The target is a MORN repeat-containing protein from Paenibacillaceae.

Target sequence: MSMQNGLGTEYYPSGRVRYVGEFKDGIYHGTGKVYWETNGILMYEGELKDGDFNGHGTSYFSDGRLCHKGMFKDGRPSFQ

Starting nanobody: EVQLLESGGGEVQPGGSLRLSCAASGFTFYDYTMSWYRQAPGKQREWVSTIDSGGNINYAESVKGRFTISRDNAKNTLYLQMSSLRAEDTAVYYCATRIFYFDFGSGYSKHYWGQGTLVTVKP

Predicted starting complex, target first:
């Protein structure tokens, strides 16, 4: 296997999950979930492109409260 | 400021060995996946090896069994031990990482590259 492609998991040094989802050439891609290291709570669930939140998704604050649900472009919430 | 500084390149005979280092600064090194790439004269840059923060390692098929990637998180340093070197391994070797930035529900990354270190395997 060259670089990671398809489904995989990446971990923080603490051993907690950082990302679970699709990779393209070792980069977050397709769909996946990103987690906060400090408490293991979901940070983002949705589409990713080139390592960025991109497409439809949902992001959360570290206390689990909803931050943005909808479209993301180049890593940022899109309100269009 | 993120910096990646490669060293350890040089000239070597076929079958020889070299150890490359990459000194990293300006980010929390232990949090990030680190990679080596190389670019031979007249060719596109190609991926060589990756080590993630949990110690999971992947190699390009062309170097598997000959190269060993490792990291020292206490020294913020990435290594590439190269052995059984061949003429086709001649290239500039680059240290690289992606650094993630998260702020108010945004998540994006930036690619960072070192200046490169030249490895020449003599004919």
């Amino acid at each position: 296997m060259s670089m990671q492609n398809g489904l995989g998991t990446e971990y923080y040094p603490s051993g907690r999950v950082r990302y679970v989802g699709e990779f393209k050439d070792g980069i977050y891609h397709g769909t996946g979930k990103v987690y906060w290291e400090t408490n293991g709570i979901l940070m983002y669930e949705g589409e990713l492109k080139d390592g960025d939140f991109n497409g439809h998704g949902t992001s959360y604050f570290s206390d689990g409260r909803l931050c943005h649900k909808g479209m993301f472009k180049d890593g940022r919430p899109s309100f269009q | 400021e993120v910096q990646l500084l490669e060293s350890g390149g040089g000239e070597v005979q076929p079958g020889g060995s070299l150890r490359l280092s990459c000194a990293a600064s300006g980010f929390t090194f232990y949090d990030y996946t680190m990679s080596w790439y190389r670019q031979a004269p007249g060719k596109q840059r190609e991926w060589v090896s990756t080590i993630d923060s949990g110690g999971n390692i992947n190699y390009a098929e062309s170097v598997k069994g000959r190269f060993t990637i490792s990291r020292d998180n206490a020294k913020n340093t990435l290594y590439l031990q190269m052995s059984s070197l061949r003429a086709e391994d001649t290239a500039v070797y680059y240290c690289a990482t992606r650094i993630f930035y998260f702020d108010f529900g945004s998540g994006y990354s930036k690619h960072y590259w070192g200046q490169g270190t030249l490895v020449t395997v003599k004919p």

Every structure, gain, loss and tie described here is a computational estimate, not a measurement.

Trial 1 made F100→Q and S109→L in the nanobody's CDR3 (numbered sequentially along the chain), and the result was inferior to the start by the score. F100 had rested against target Y28, while S109 had hydrogen-bonded to target D52 and the backbone of D50. The variant could not be placed reliably, so either the missing ring or the missing hydroxyl could have been responsible.

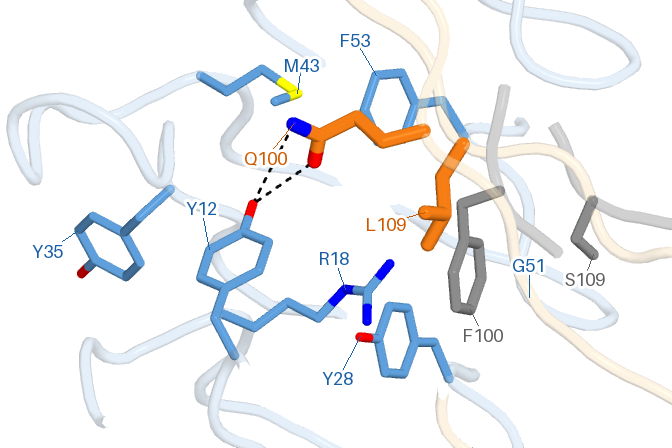
F100→Q and S109→L near target Y28, M43, G51 and F53, with old side chains in gray, new ones in orange and target residues in blue. The close-ups each come from a single predicted structure, whose polar contacts are dashed; only those that persist from model to model count as bonds in the text.

Trial 2, F102→Y in CDR3, was predicted to stabilize the complex. The phenylalanine had lain against target M43 and F53. Tyrosine kept those contacts, added target W36 and formed a hydrogen bond to the backbone of target Y60. The site appears to suit a hydrophobic ring with a polar tip that can reach the main chain. This became the best design so far.

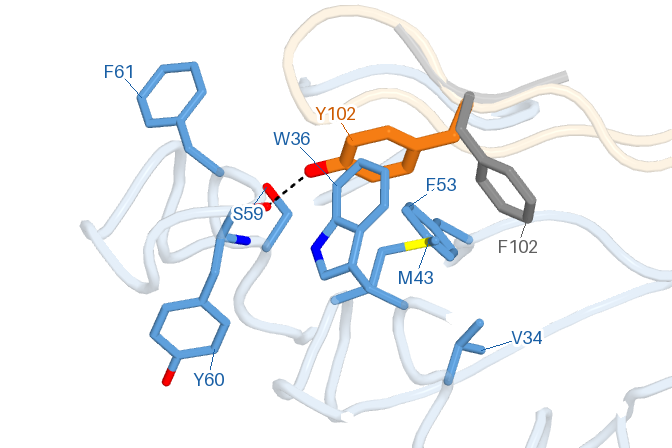
F102→Y among target W36, M43, F53 and Y60.

Trial 3 combined Y102→M with S109→Y and was far inferior by the score. No dependable binding geometry emerged. Methionine lacks the ring and hydroxyl that Y102 had used, and tyrosine may be too bulky where S109 had met target D50 and D52, but the two effects were not separated.

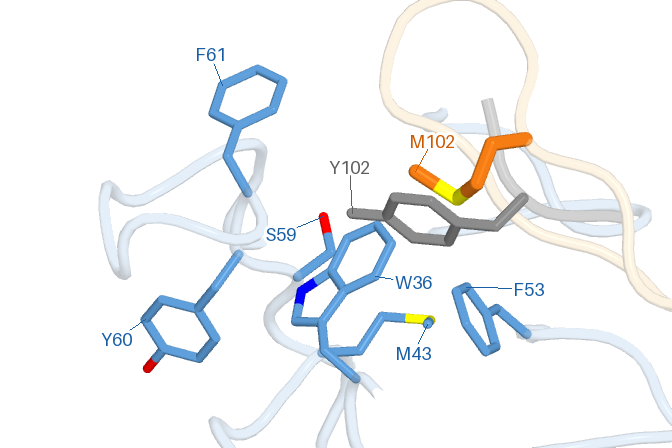
Y102→M with target W36, M43, F53 and Y60.

In trial 4, Y102→S and S106→H were predicted to destabilize the complex severely. Binder S106, also in CDR3, had sat against target R76, and the new arrangement was too uncertain to interpret. Serine retains a hydroxyl at 102, but is probably too short to cover the hydrophobic patch or reach target Y60.

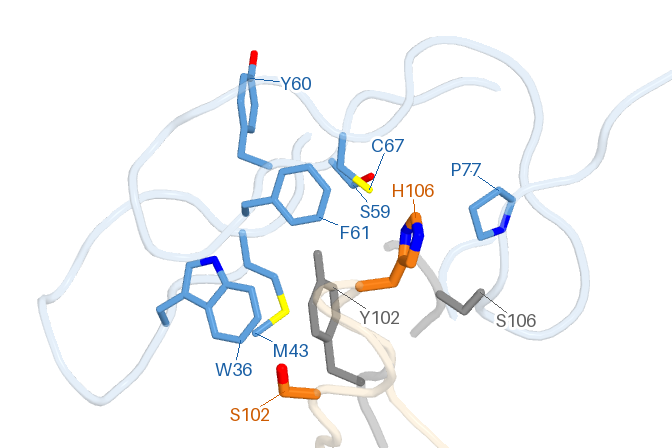
Y102→S and S106→H beside target W36, M43, Y60, C67 and P77.

Trial 5 paired S53→F in CDR2 with G105→I in CDR3, giving a design inferior by the score. Phenylalanine spread over target Y11, Y12 and P13 but gave up serine's hydrogen bond to the Y11 backbone. Isoleucine touched target P77 in place of glycine's backbone bond to target S59. Although binder S109 regained a side-chain bond to target D52, the added nonpolar contact apparently did not repay the lost hydrogen bonds.

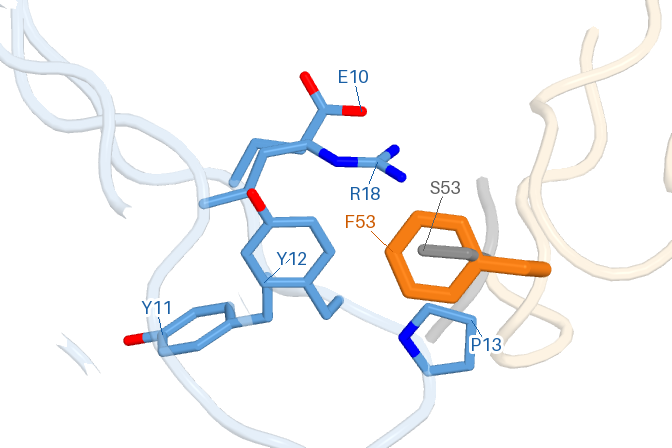
S53→F next to target Y11, Y12 and P13.

With G54→V in CDR2 and S109→T, trial 6 was superior by the score. Glycine had made no lasting contact, whereas valine settled against target Y11 and P13. Threonine kept the backbone hydrogen bond to target D52, leaned on target G51 and bonded to the backbone of G51 instead of D50. Both substitutions added a little nonpolar surface while preserving nearby hydrogen bonding, so either could have helped. Both joined Y102 in the best design so far.

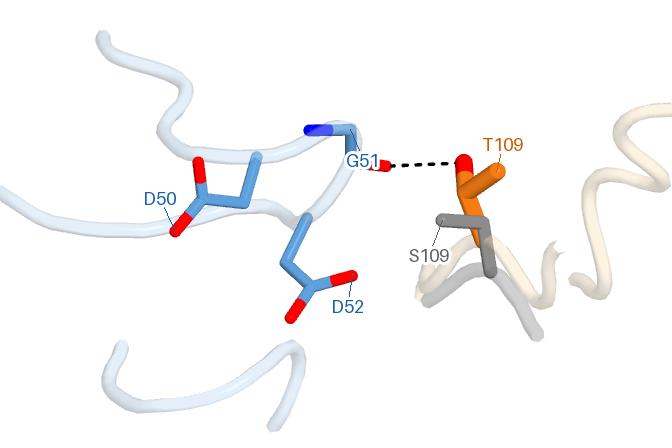
S109→T at target D50, G51 and D52.

Trial 7 made F100→G alone and was predicted to destabilize the complex greatly. In the best design so far, F100 contacted target Y28, M43 and F53, and without it the nanobody found no reliable placement. Glycine probably left that hydrophobic surface uncovered and may also have loosened CDR3.

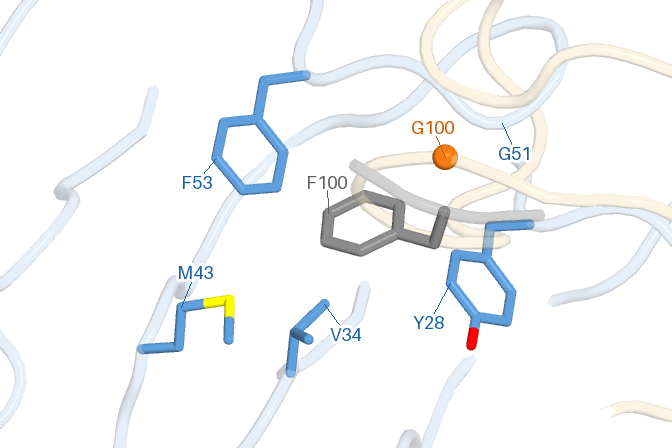
F100→G overlaid on the earlier design's pose, with target Y28, V34, M43 and F53.

Y102→G and G105→M made trial 8 far inferior by the score. The variant gave no trustworthy view of new contacts. Removing the tyrosine side chain from target W36, M43, F53 and Y60 is a plausible cause, though methionine may also have disturbed the loop where G105 had bonded to target S59.

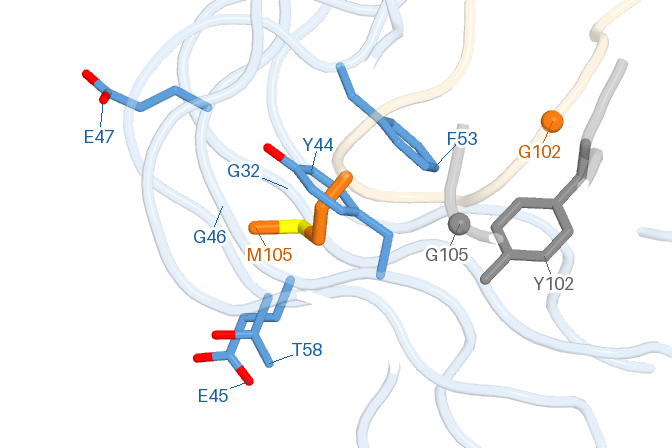
Y102→G and G105→M overlaid on the earlier design's pose, with target Y44, E45, F53 and T58.

Trial 9, V54→Y with Y102→L, was predicted to destabilize the complex strongly. Tyrosine at 54 kept target Y11 but exchanged P13 for S14 and G15. Leucine at 102 still touched target W36 and M43 but lost F53 and the bond to Y60. Contacts shifted elsewhere too, including loss of the bond from binder G105 to target S59. Hydrophobicity alone may be insufficient at 102, although the substitution at 54 could share the blame.

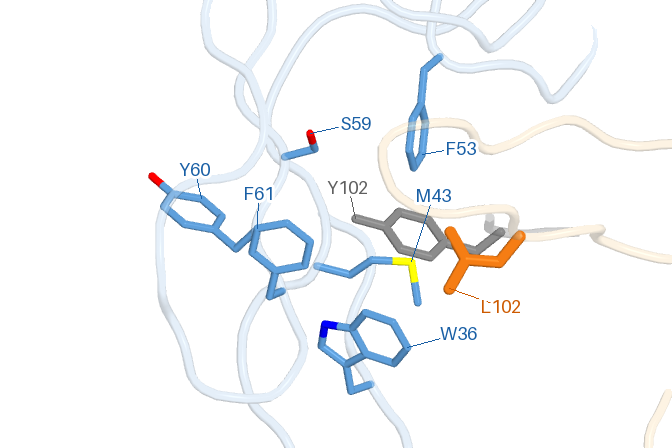
Y102→L among target W36, M43, F53 and Y60.

Trial 10 introduced D31→A in CDR1 and Y108→S in CDR3 and came out inferior by the score. Alanine removed a negative charge close to target E37, but the backbone bond to target R18 disappeared, leaving only a glancing contact with target P13. Y108 had rested on target D52, which serine merely brushed. Binder R98 also traded target I27 for a salt bridge to target E10. The thinner contacts may have outweighed any electrostatic benefit.

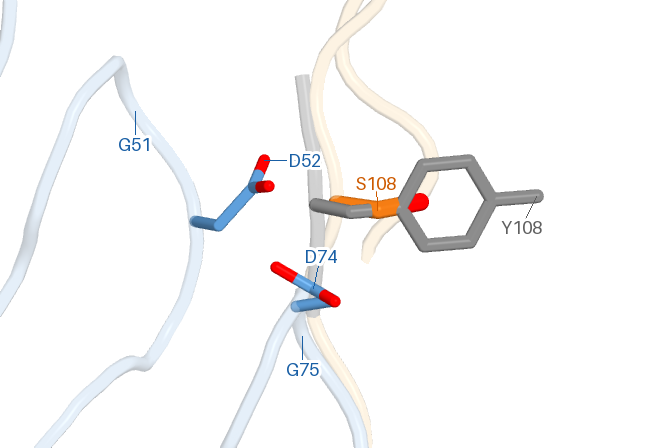
Y108→S near target G51, D52, D74 and G75.

In trial 11, D31→S with Y108→S was predicted to leave stability about unchanged. S31 removed the charge near target E37 while keeping the backbone bond to target R18, and it added a side-chain bond to R18 and contact with target P13. Binder S108 and R98 behaved much as in trial 10. Those two variants differed only at 31, so serine was favored over alanine there, probably because it preserved hydrogen bonding. The trial 6 design remained the best so far.

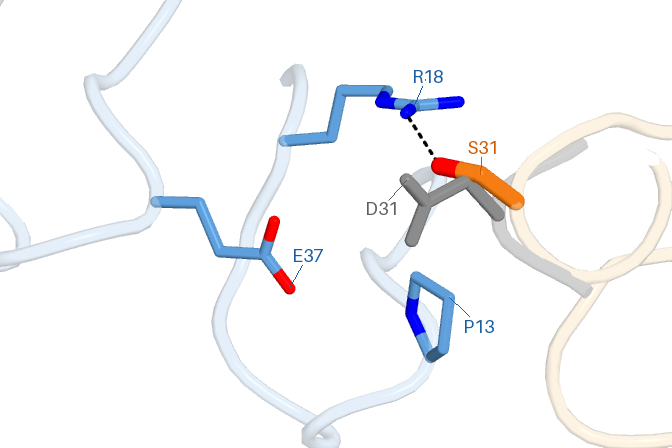
D31→S with target P13, R18 and E37.

Trial 12 combined Y102→I with T109→S and was far inferior by the score. Like leucine, isoleucine reached target W36 and M43 but missed F53 and the Y60 backbone, and binder F100 also slipped off target M43. Serine at 109 stayed against target G51 but no longer hydrogen-bonded to it. Earlier designs had tolerated that serine, which suggests, without proving, that most of the cost came from 102.

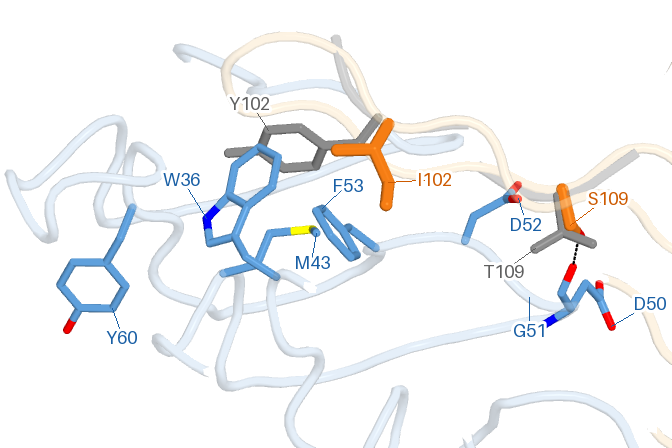
Y102→I and T109→S with target W36, M43, G51, D52, F53 and Y60.

For trial 13, Y102→S and Y108→S were predicted to destabilize the complex sharply. Both tyrosines had contacted the target, Y102 at the hydrophobic patch and Y108 at target D52, and the variant had no credible bound arrangement. Since Y108→S had appeared in milder outcomes, losing the ring at 102 was the likelier cause.

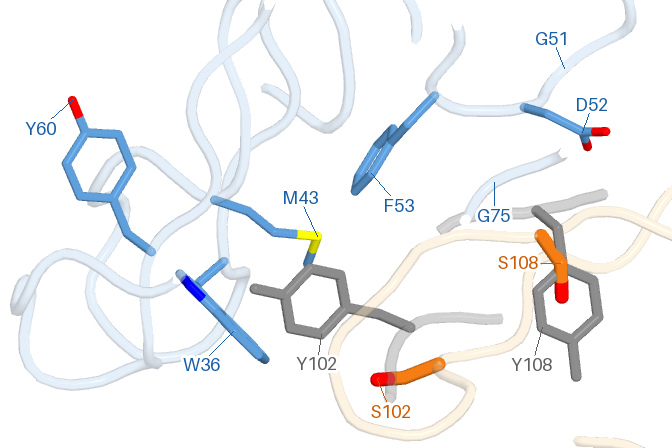
Y102→S and Y108→S overlaid on the earlier design's pose, with target W36, M43, D52, F53 and Y60.

Trial 14 made D31→S together with H111→Q in CDR3 and was predicted to stabilize the complex. S31 again touched target P13 and kept its backbone bond to target R18, without aspartate's charge near target E37. Neither histidine nor glutamine at 111 made a persistent contact. Elsewhere, binder T109 moved its hydrogen bond from target G51 to D50, and binder F100 left target Y28. Relief of charge repulsion is a reasonable explanation, though an indirect effect of Q111 cannot be excluded. Both substitutions were carried into the best design so far.

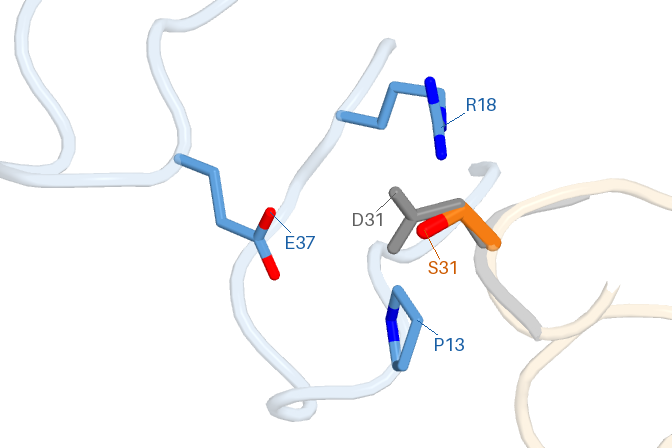
D31→S beside target P13, R18 and E37.

Trial 15, N58→L in CDR2, was level with that design by the score and was not kept. Both side chains lay against target M1, suggesting that this contact at the chain's end cares little about polarity.

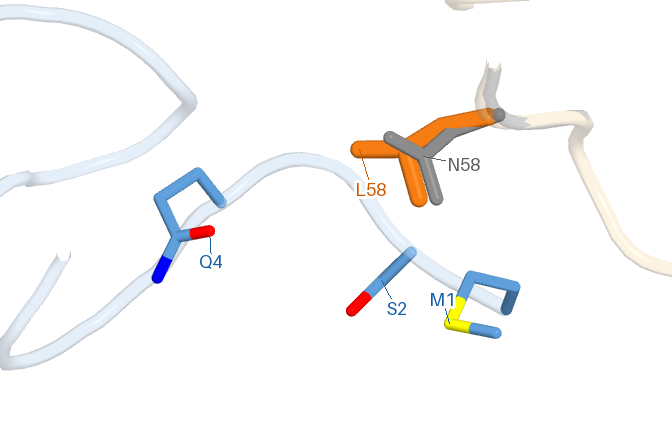
N58→L near target M1, S2 and Q4.

S31→L and F100→M, in trial 16, were predicted to destabilize the complex. Leucine preserved the contacts with target P13 and R18. Methionine, however, lay against target R18 and Y28 instead of M43 and F53. Binder Y102 also exchanged target W36 for V34 and lost its bond to target Y60. The ring at 100 may therefore help position Y102, although the methionine was not tested alone.

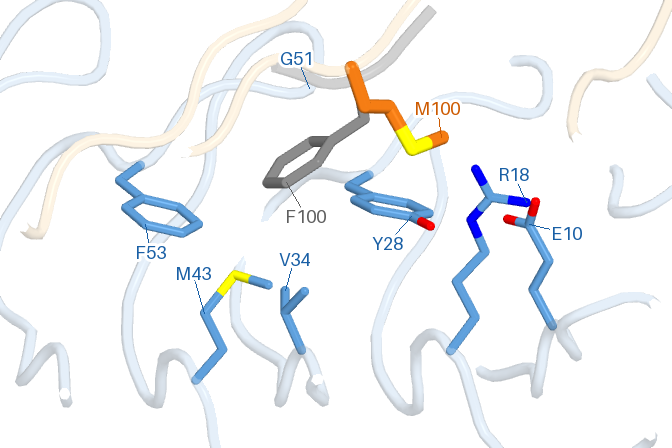
F100→M among target R18, Y28, M43 and F53.

Trial 17 paired S106→Q with T109→M and proved inferior by the score. Glutamine stayed against target R76 and added a hydrogen bond to it. Methionine kept target G51 and the backbone bond to D52 and reached target Y28, but it could not replace threonine's bond to the target D50 backbone. Binder F100 gained target Y28 and V34. The added contacts do not explain the decline, but the lost hydroxyl at 109 might.

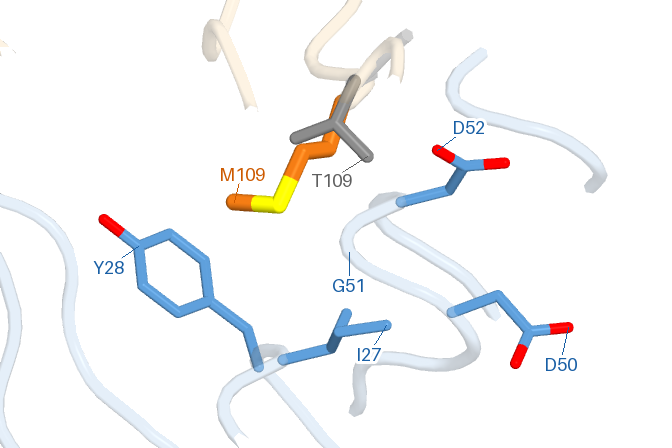
T109→M with target Y28, D50, G51 and D52.

In trial 18, S53→T and Y108→R were predicted to have little net effect on stability, and neither was kept. Threonine reproduced serine's bond to the target Y11 backbone and its contact with P13, as expected for a similar side chain, although binder S31 lost touch with P13. Arginine only grazed target D52, D74 and G75, forming no salt bridge despite the nearby acids.

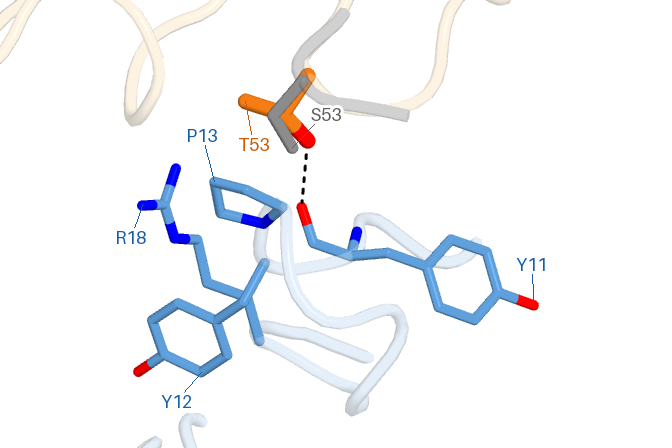
S53→T beside target Y11, Y12, P13 and R18.

The best design overall was that of trial 14, carrying D31→S, G54→V, F102→Y, S109→T and H111→Q. It was far superior to the start by the score, and its interface was predicted with confidence.

Final nanobody: EVQLLESGGGEVQPGGSLRLSCAASGFTFYSYTMSWYRQAPGKQREWVSTIDSVGNINYAESVKGRFTISRDNAKNTLYLQMSSLRAEDTAVYYCATRIFYYDFGSGYTKQYWGQGTLVTVKP

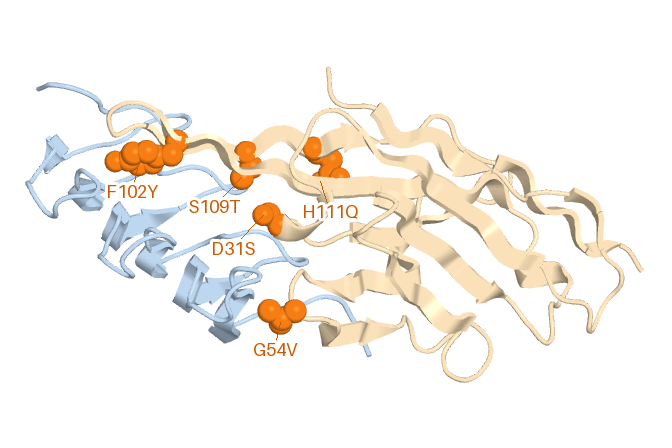
The final complex, with the target in pale blue, the nanobody in pale orange and side chains that differ from the start as orange spheres.

Against this target, the predictions chiefly favor aromatic CDR3 residues over the hydrophobic patch of target W36, M43 and F53. That means phenylalanine at binder position 100 and tyrosine at 102, where the hydroxyl can reach the target Y60 backbone. Both preferences have support from single substitutions. Further along the loop, the favored design keeps G107 bonded backbone to backbone with target F53 and G75, and has a small hydroxyl-bearing residue at 109 against target D50 to D52.

Around target Y11, P13 and R18, the predictions favor serine at binder position 31, serine or threonine at 53 and a compact hydrophobic residue such as valine at 54. These preferences, like that at 109, rest on paired substitutions and are less certain. Binder position 58 appears tolerant, and 108 may be too.

The predictions argue most strongly against nonaromatic residues at binder positions 100 and 102. More tentatively, they disfavor bulky side chains at 105 or 109, a negative charge near target E37, and extra nonpolar contact gained at the expense of hydrogen bonds to the target's backbone.